# Design review: a minibinder against a PadR family transcriptional regulator

The target is a PadR family transcriptional regulator.

Target sequence: MARKNTLRYILLGLLSKKKMTGYELNQSFKNEIGEFWQAKHSQIYPELARMEERGIIKHEVEITGMKLEKKVYQLTDEGKALLNEWIRTPTNELPVNRDEFVLKLYFVKDVNDPMLREIIEQQRDLHEEKRAHLLARQERIFPTRKEQEENYGHYLILSHAINRETEYANWLTSVLEEQKRQR

Starting binder: SKNNEGMYISAYDVPYYAHLLAEEGYISDEEMAAFEAAMEANTEEGLEEILRILEPALAASLADMEADGEEGTPEYQDMAKFLAEVRQYLQ

Predicted structure:
């Protein structure tokens, strides 16, 4: 089960790569983590303030364009230790999957309702589109074994996401094929 | 312009409010793209463009908060103070 402070560990992880402003962290989150973890981007800024209050990050001020003061954050030694500890701590609980579409299917009364077929087709198409997006992303980021080995954790979670979308789309396809057989 | 020289806007508040206001629907996707482009350009002209996006969005959000009776909250007071700073800069 994800802890309430998972955003904190994501920010520590991103900052372990280089110093960043809050805006740069937002862009990195969007470009690197957003496919795998959902959060409101505005939440990053107050979380950075809390992390600094705890002493796990610190900032220096840079002036850019002569008129904008930016806080450039970096990990403290305490922040590095906290990140390393979190990575090494086993994840002992499986996540609870909250899938609204599956809940709607549970309450379906009439398997012959033509609207049921439409909502299943629409859902399958969404998962196929997501699968295609993830496959294209994999080709772009990990074209060779070298890139896969250099960022192996990222490669593993992308591979998992592709498998998950494939299986979901396959399931819905099988439901649609069964419905055709009954007509 | 004299209003641009020697004056600073907090870099924390600028992207914070841009993201918040976009998430709440006060900044369009097109305006958010323009905000990002100006942030990447990192120029004084870009800062003015950013603040011209933020000013009406801040005003609209504050007006909605007033309609909801939220004038006494710290969130309202902080946003109102920032809007005042934005308006002073754009004078």
């Amino acid at each position: 089960m994800a802890r309430k402070n998972t955003l904190r560990y994501i920010l520590l992880g991103l900052l372990s790569k280089k110093k960043m402003t809050g805006y740069e962290l937002n862009q990195s989150f969007k470009n690197e983590i957003g496919e795998f973890w959902q959060a409101k981007h505005s939440q990053i800024y107050p979380e950075l303030a809390r992390m600094e209050e705890r002493g796990i990050i610190k900032h220096e001020v840079e002036i850019t364009g002569m008129k904008l003061e930016k806080k450039v954050y970096q990990l403290t030694d305490e922040g590095k230790a906290l990140l390393n500890e979190w990575i090494r701590t086993p994840t002992n609980e499986l996540p609870v999957n909250r899938d609204e579409f599956v809940l709607k299917l549970y309450f379906v009364k009439d398997v012959n309702d033509p609207m049921l077929r439409e909502i299943i087709e629409q859902q399958r198409d969404l998962h196929e589109e997501k699968r295609a997006h993830l496959l294209a992303r994999q080709e772009r980021i990990f074209p060779t074994r070298k890139e896969q080995e250099e960022n192996y954790g990222h490669y593993l979670i992308l591979s998992h996401a592709i498998n998950r979308e494939t299986e979901y789309a396959n399931w819905l396809t099988s439901v649609l094929e069964e419905q055709k057989r009954q007509r | 312009s004299k209003n641009n020289e020697g004056m600073y806007i907090s870099a924390y508040d600028v992207p914070y409010y841009a993201h918040l206001l976009a998430e709440e629907g006060y900044i369009s996707d097109e305006e958010m793209a323009a905000f990002e482009a100006a942030m990447e350009a990192n120029t004084e002209e870009g800062l003015e463009e950013i603040l011209r996006i933020l000013e009406p969005a801040l005003a609209a959000s504050l007006a909605d908060m007033e309609a909801d009776g939220e004038e006494g909250t710290p969130e309202y007071q902080d946003m109102a103070k920032f809007l005042a700073e934005v308006r002073q800069y754009l004078q």

Every structure and binding outcome here is predicted by computation, and none is measured.

## M7F

Binder M7 sits in a loop and only grazes target K67. Against the target, M7F makes for an essentially unchanged binder in the prediction. The phenylalanine finds no lasting partner, which suggests the position contributes little. The starting design remains the reference, the best design so far and the basis for the next variant.

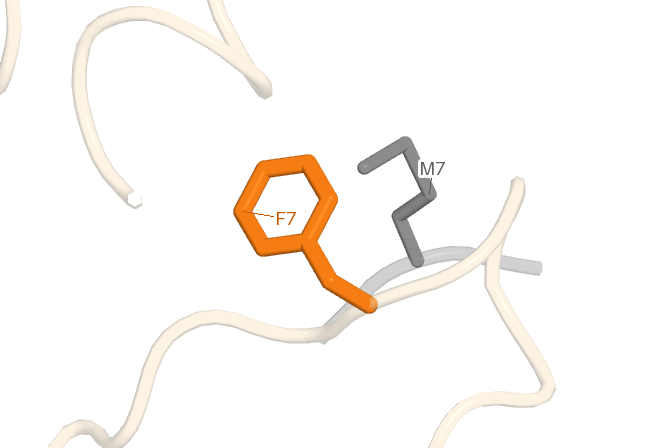
M7F, with the old binder overlaid on the new pose, the old side chain gray and the new one orange; target residues, blue in close-ups, are too distant to appear here. Dashes in these pictures mark polar contacts in a single prediction; a bond that most other predictions lack is treated as absent in the text.

## P15N

Binder P15, in helix 1, rests against target Y23 and Y45. The binder bearing P15N is predicted to stick better than the reference, and replaces it.

N15 keeps both tyrosine contacts while the surroundings shift. Binder E40, L47 and Y89 gain contacts with target Y23, L68 and K67 respectively. Binder H19 loses its hydrogen bond to target Y45, and binder F35 loosens from target Y23. Proline lacks a backbone NH and constrains a helix, so removing it may let the binder settle more favorably.

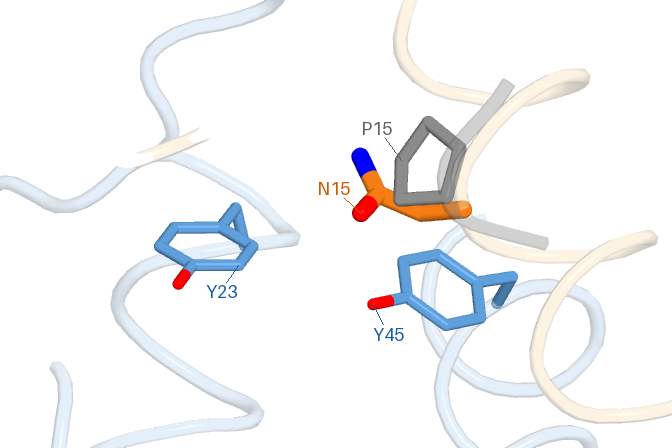
P15N beside target Y23 and Y45.

## I9M/N42E

Both binder positions lie in loops. I9 touches target L68 and pairs its backbone with target K67 and E69, while N42 hydrogen-bonds to the backbone of target M66. The I9M/N42E variant is expected to bind more strongly and becomes the reference.

M9 preserves the backbone pairing, though both it and binder L47 lose contact with target L68. E42 forms a salt bridge with target K70. That charge pair is a plausible source of the gain, but neither mutation is tested alone.

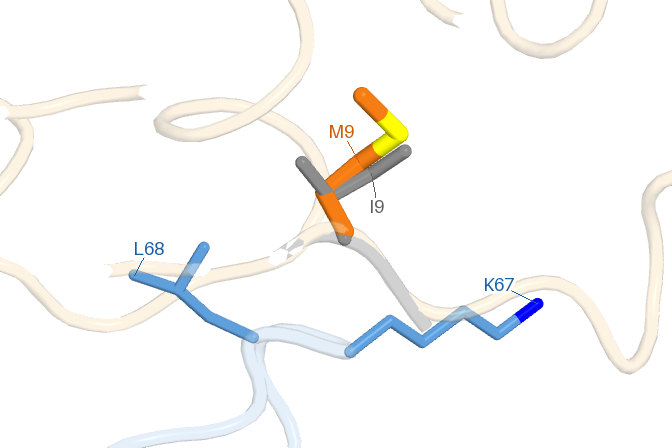
I9M with target K67 and L68.

## E40M

Binder E40, in helix 2, lies against target Y23 and hydrogen-bonds to it. E40M makes for a worse predicted binder and is dropped. Methionine only brushes the ring, and the hydrogen bond is gone. The position likely needs a good acceptor for the tyrosine more than it needs hydrophobic surface.

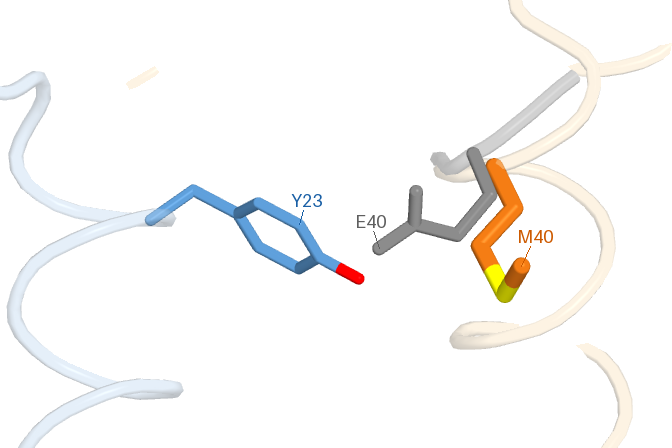
E40M next to target Y23.

## A11E/E85K

Binder A11, in helix 1, contacts target L68 and K70 and shares a backbone hydrogen bond with target E69. Binder E85, in helix 4, has no stable target partner. In the model, the binder bearing A11E/E85K sticks about as well as the reference, which stands.

E11 retains the alanine's contacts and also reaches target Y23, hydrogen-bonding to its backbone. K85 stays off the interface. The added contacts bring no evident gain, perhaps because partly burying a charge has its own cost.

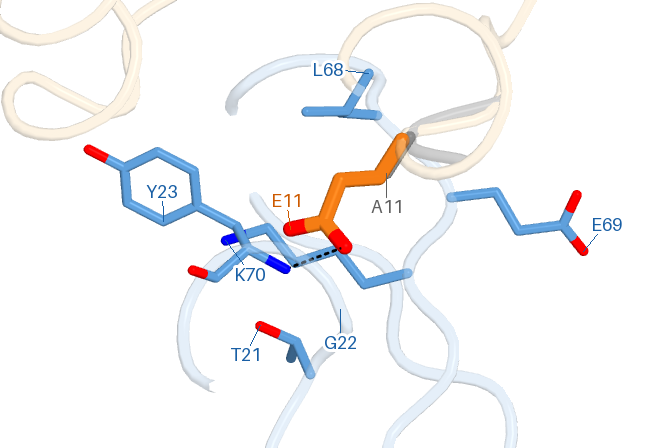
A11E among target T21, G22, Y23, L68, E69 and K70.

## F35Y

Binder F35, in helix 2, makes only marginal contact with target Y23 in the reference. The F35Y variant is predicted to bind more strongly and is carried forward as the new reference. Y35 now sits firmly against target Y23. No hydrogen bond to the target appears, so the hydroxyl may help by changing how the ring is seated.

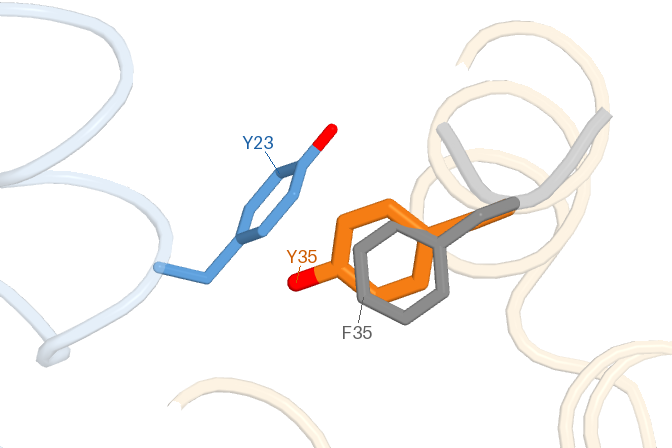
F35Y with target Y23.

## L20H

Binder L20, in helix 1, skims target S42. L20H makes for a binder of about the same computed strength and is not kept. Histidine touches the serine just as lightly, so its polar groups seem to find nothing useful here.

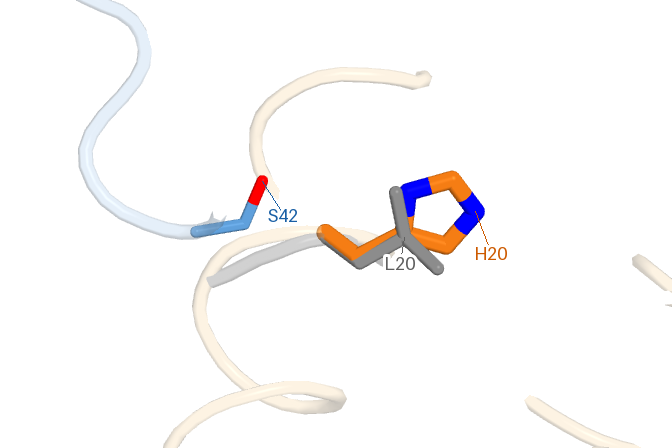
L20H near target S42.

## A38G

Binder A38, in helix 2, has a glancing contact with target M66. The binder bearing A38G is expected to stick about as well as the reference, so alanine stays. Glycine remains equally peripheral. Binder V14 loses its contact with target L68, apparently at little cost.

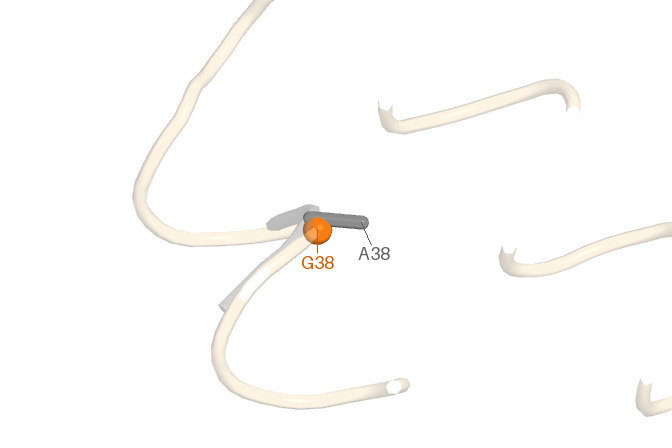
A38G, with no target residue near enough to show.

## Y35F/E36D

In binder helix 2, Y35 leans on target Y23 and E36 forms a salt bridge with target K30. The Y35F/E36D variant is predicted to bind less strongly and is set aside.

D36 keeps the salt bridge and adds a hydrogen bond to target Y23, but F35 hardly reaches that ring, and binder V14 parts from target L68. Undoing the favorable F35Y mutation could be enough to explain the decline. The separate effect of E36D is unknown.

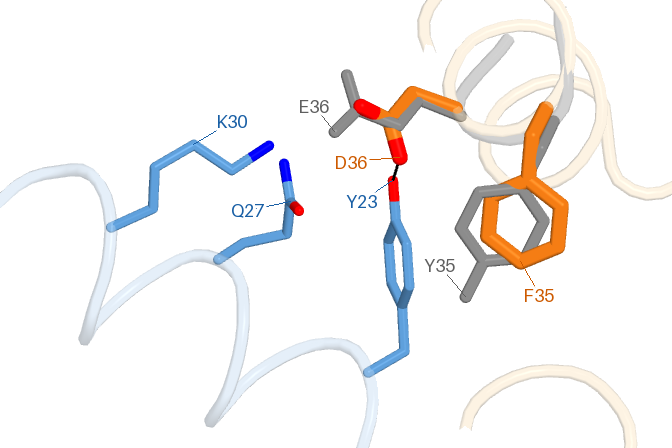
Y35F/E36D with target Y23, Q27 and K30.

## N4G/E23Q

Binder N4, in a loop, makes a backbone hydrogen bond to target K67. Binder E23, in helix 1, touches target K40 and hydrogen-bonds to the backbone of target H41 and S42, as well as to that serine's side chain. N4G/E23Q makes for a worse binder in the model, and the reference holds.

G4 loses steady contact with the target. Q23 reproduces the glutamate's contacts, but binder H19 loses a hydrogen bond to target N26. A looser loop or weaker hydrogen bonds from a neutral amide could be responsible, and this variant cannot distinguish them.

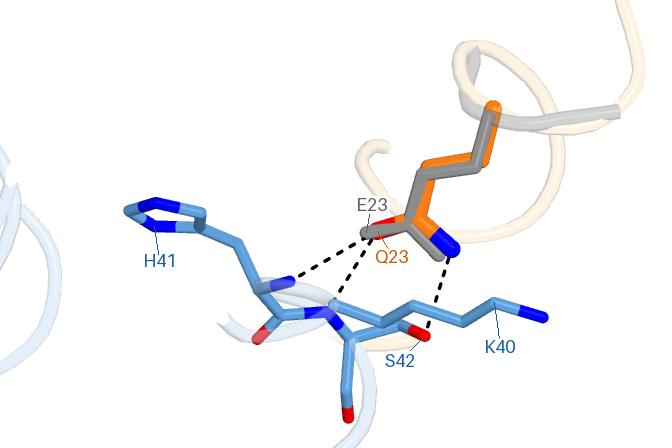
E23Q facing target K40, H41 and S42.

## N15L

Binder N15 lies against target Y23 and Y45. The binder bearing N15L is predicted to stick worse than the reference and is discarded.

Leucine contacts both tyrosines plus target G22, and binder H19 gains contact with target Y45. However, binder Y35 and Y89 lose their hold on target Y23 and K67 respectively. The branched, nonpolar side chain may fit locally at the expense of contacts elsewhere.

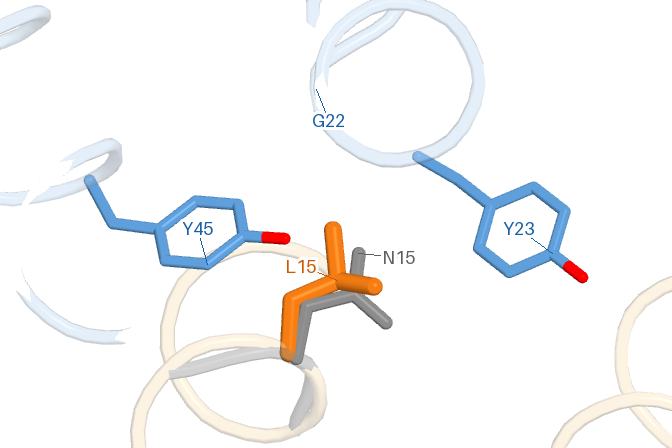
N15L with target G22, Y23 and Y45.

## T43L

Binder T43, in a loop, lightly brushes target M66. The T43L variant is expected to bind about as strongly, leaving the reference unchanged. Leucine engages the methionine no more closely. Binder E44 and Y89 lose contact with target K67, which suggests those interactions are dispensable.

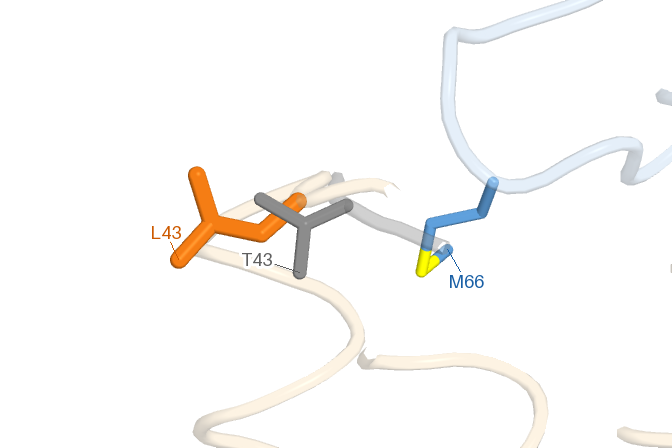
T43L near target M66.

## E23N

Binder E23 reaches from helix 1 to target K40, H41 and S42, hydrogen-bonding to the last two. Against the target, E23N makes for a worse predicted binder, so glutamate stays.

N23 loses these hydrogen bonds and keeps only faint contact with target K40. Binder H19 trades its hydrogen bond to target N26 for contact with target Y45. Asparagine is probably too short to span the gap, and the lost charge may also matter.

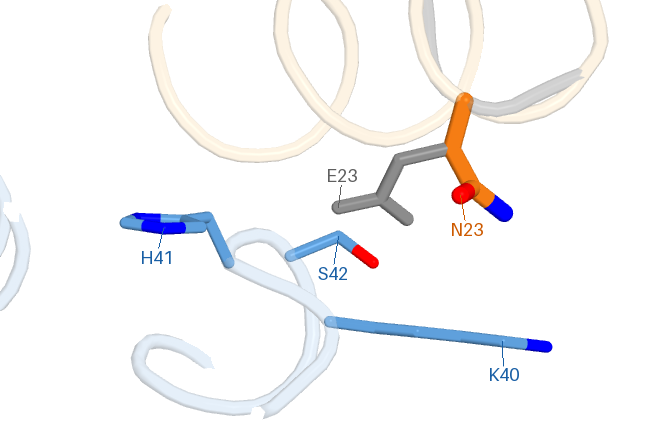
E23N with target K40, H41 and S42.

## N15F

Binder N15, which contacts target Y23 and Y45, becomes phenylalanine. The binder bearing N15F is computed to stick far worse than the reference and is rejected.

The ring touches both tyrosines and target N26, but its helix 1 neighbors suffer. Binder Y12 loses its hydrogen bond to the backbone of target Y45, binder Y16 loses contact with the same residue, and binder H19 no longer hydrogen-bonds to target N26. The likely cause is bulk that keeps the helix from seating.

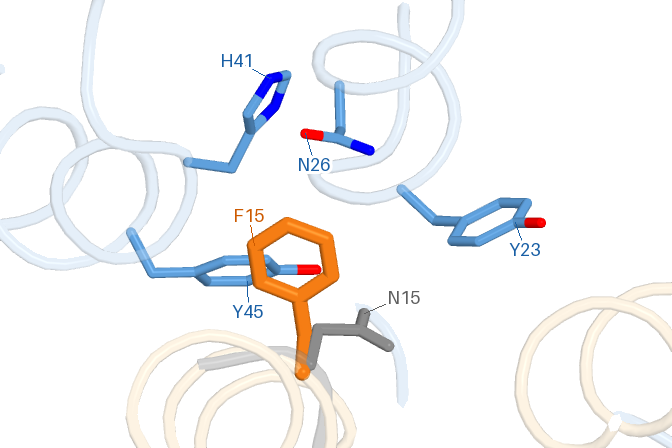
N15F among target Y23, N26, H41 and Y45.

## N15W/E40Y

Binder N15 touches target Y23 and Y45, while binder E40 touches and hydrogen-bonds to target Y23. The N15W/E40Y variant is predicted to bind far less strongly and is not retained.

The model cannot place this binder reliably, so there are no contacts to interpret. Crowding by tryptophan would agree with N15F, and a penalty for losing the glutamate would agree with E40M, but neither mutation is isolated.

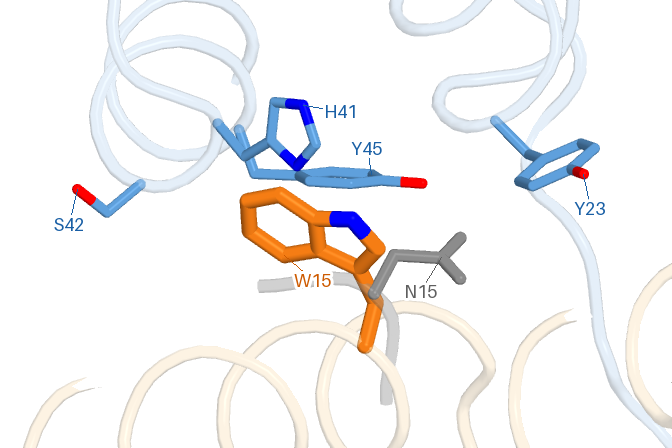
N15W with target Y23, H41, S42 and Y45.

## M9L

Binder M9 hydrogen-bonds through its loop backbone to the backbone of target K67 and E69. M9L leaves predicted binding about unchanged, and methionine stays. Leucine preserves the pairing, while binder L47 replaces binder V14 as a partner of target L68. The backbone seems to matter more here than the choice of hydrophobic side chain.

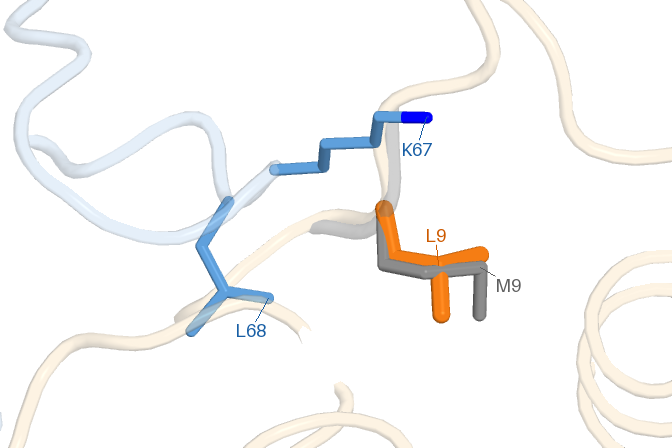
M9L beside target K67 and L68.

## S10E/L20K

Binder S10, in a loop, grazes target L68 and E69, and binder L20 grazes target S42. The binder bearing S10E/L20K is expected to stick about as well as the reference and is not adopted. Both new side chains remain marginal, and binder Y89 loses contact with target K67. These edge positions probably leave the charges in water.

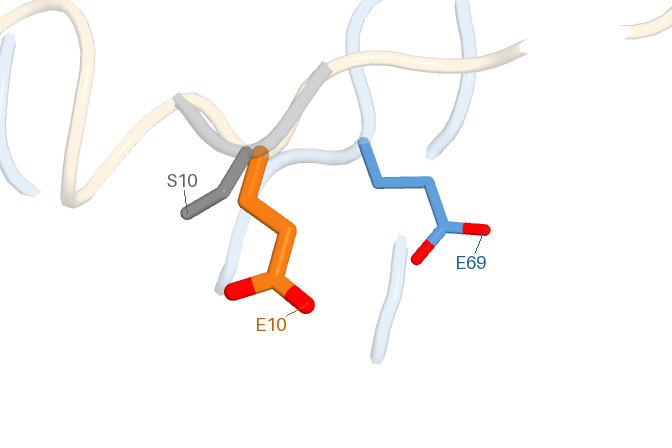
S10E near target E69.

## The design with I9M/P15N/F35Y/N42E

The best design overall carries these four mutations. It is predicted to bind far better than the starting design, and its interface is modelled with confidence.

Final binder: SKNNEGMYMSAYDVNYYAHLLAEEGYISDEEMAAYEAAMEAETEEGLEEILRILEPALAASLADMEADGEEGTPEYQDMAKFLAEVRQYLQ

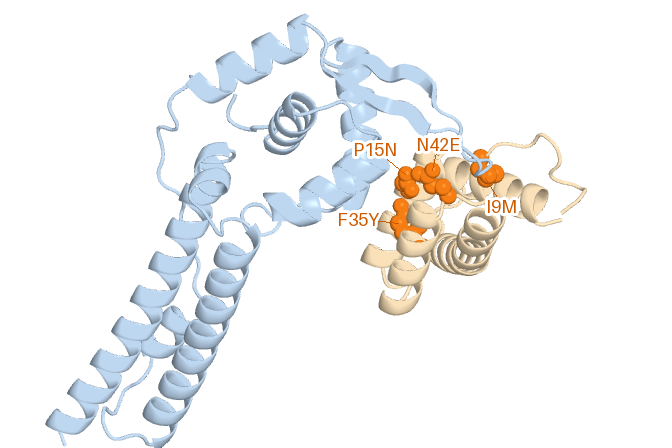
The final complex, with the target pale blue, the binder pale orange and side chains that differ from the start as orange spheres.

## What this target wants from a binder

The predictions favor a binder whose helix 1 sits closely along the target surface from K40 to A49. Binder Y12 and Y16 supply aromatic contacts with target Y45, and binder H19 hydrogen-bonds to target N26, though none of the three is varied. Binder position 15 does best with a compact, polar asparagine. Binder position 23 favors glutamate, which is long enough to hydrogen-bond to target H41 and S42.

Around target Y23, the predictions favor tyrosine at binder position 35 and a hydrogen-bonding glutamate at 40. Along target K67 to E69, binder positions 9 and 11 contribute backbone hydrogen bonds that survive every side chain tried. Binder E36 and E42 pair with target K30 and K70, although their individual value is untested.

The changes to avoid, going by the predictions, are proline, leucine and especially large aromatics at binder position 15, a short neutral side chain at 23, phenylalanine at 35 and methionine at 40. The mutations tried at peripheral binder positions 7, 10, 20, 38, 43 and 85 make little predicted difference.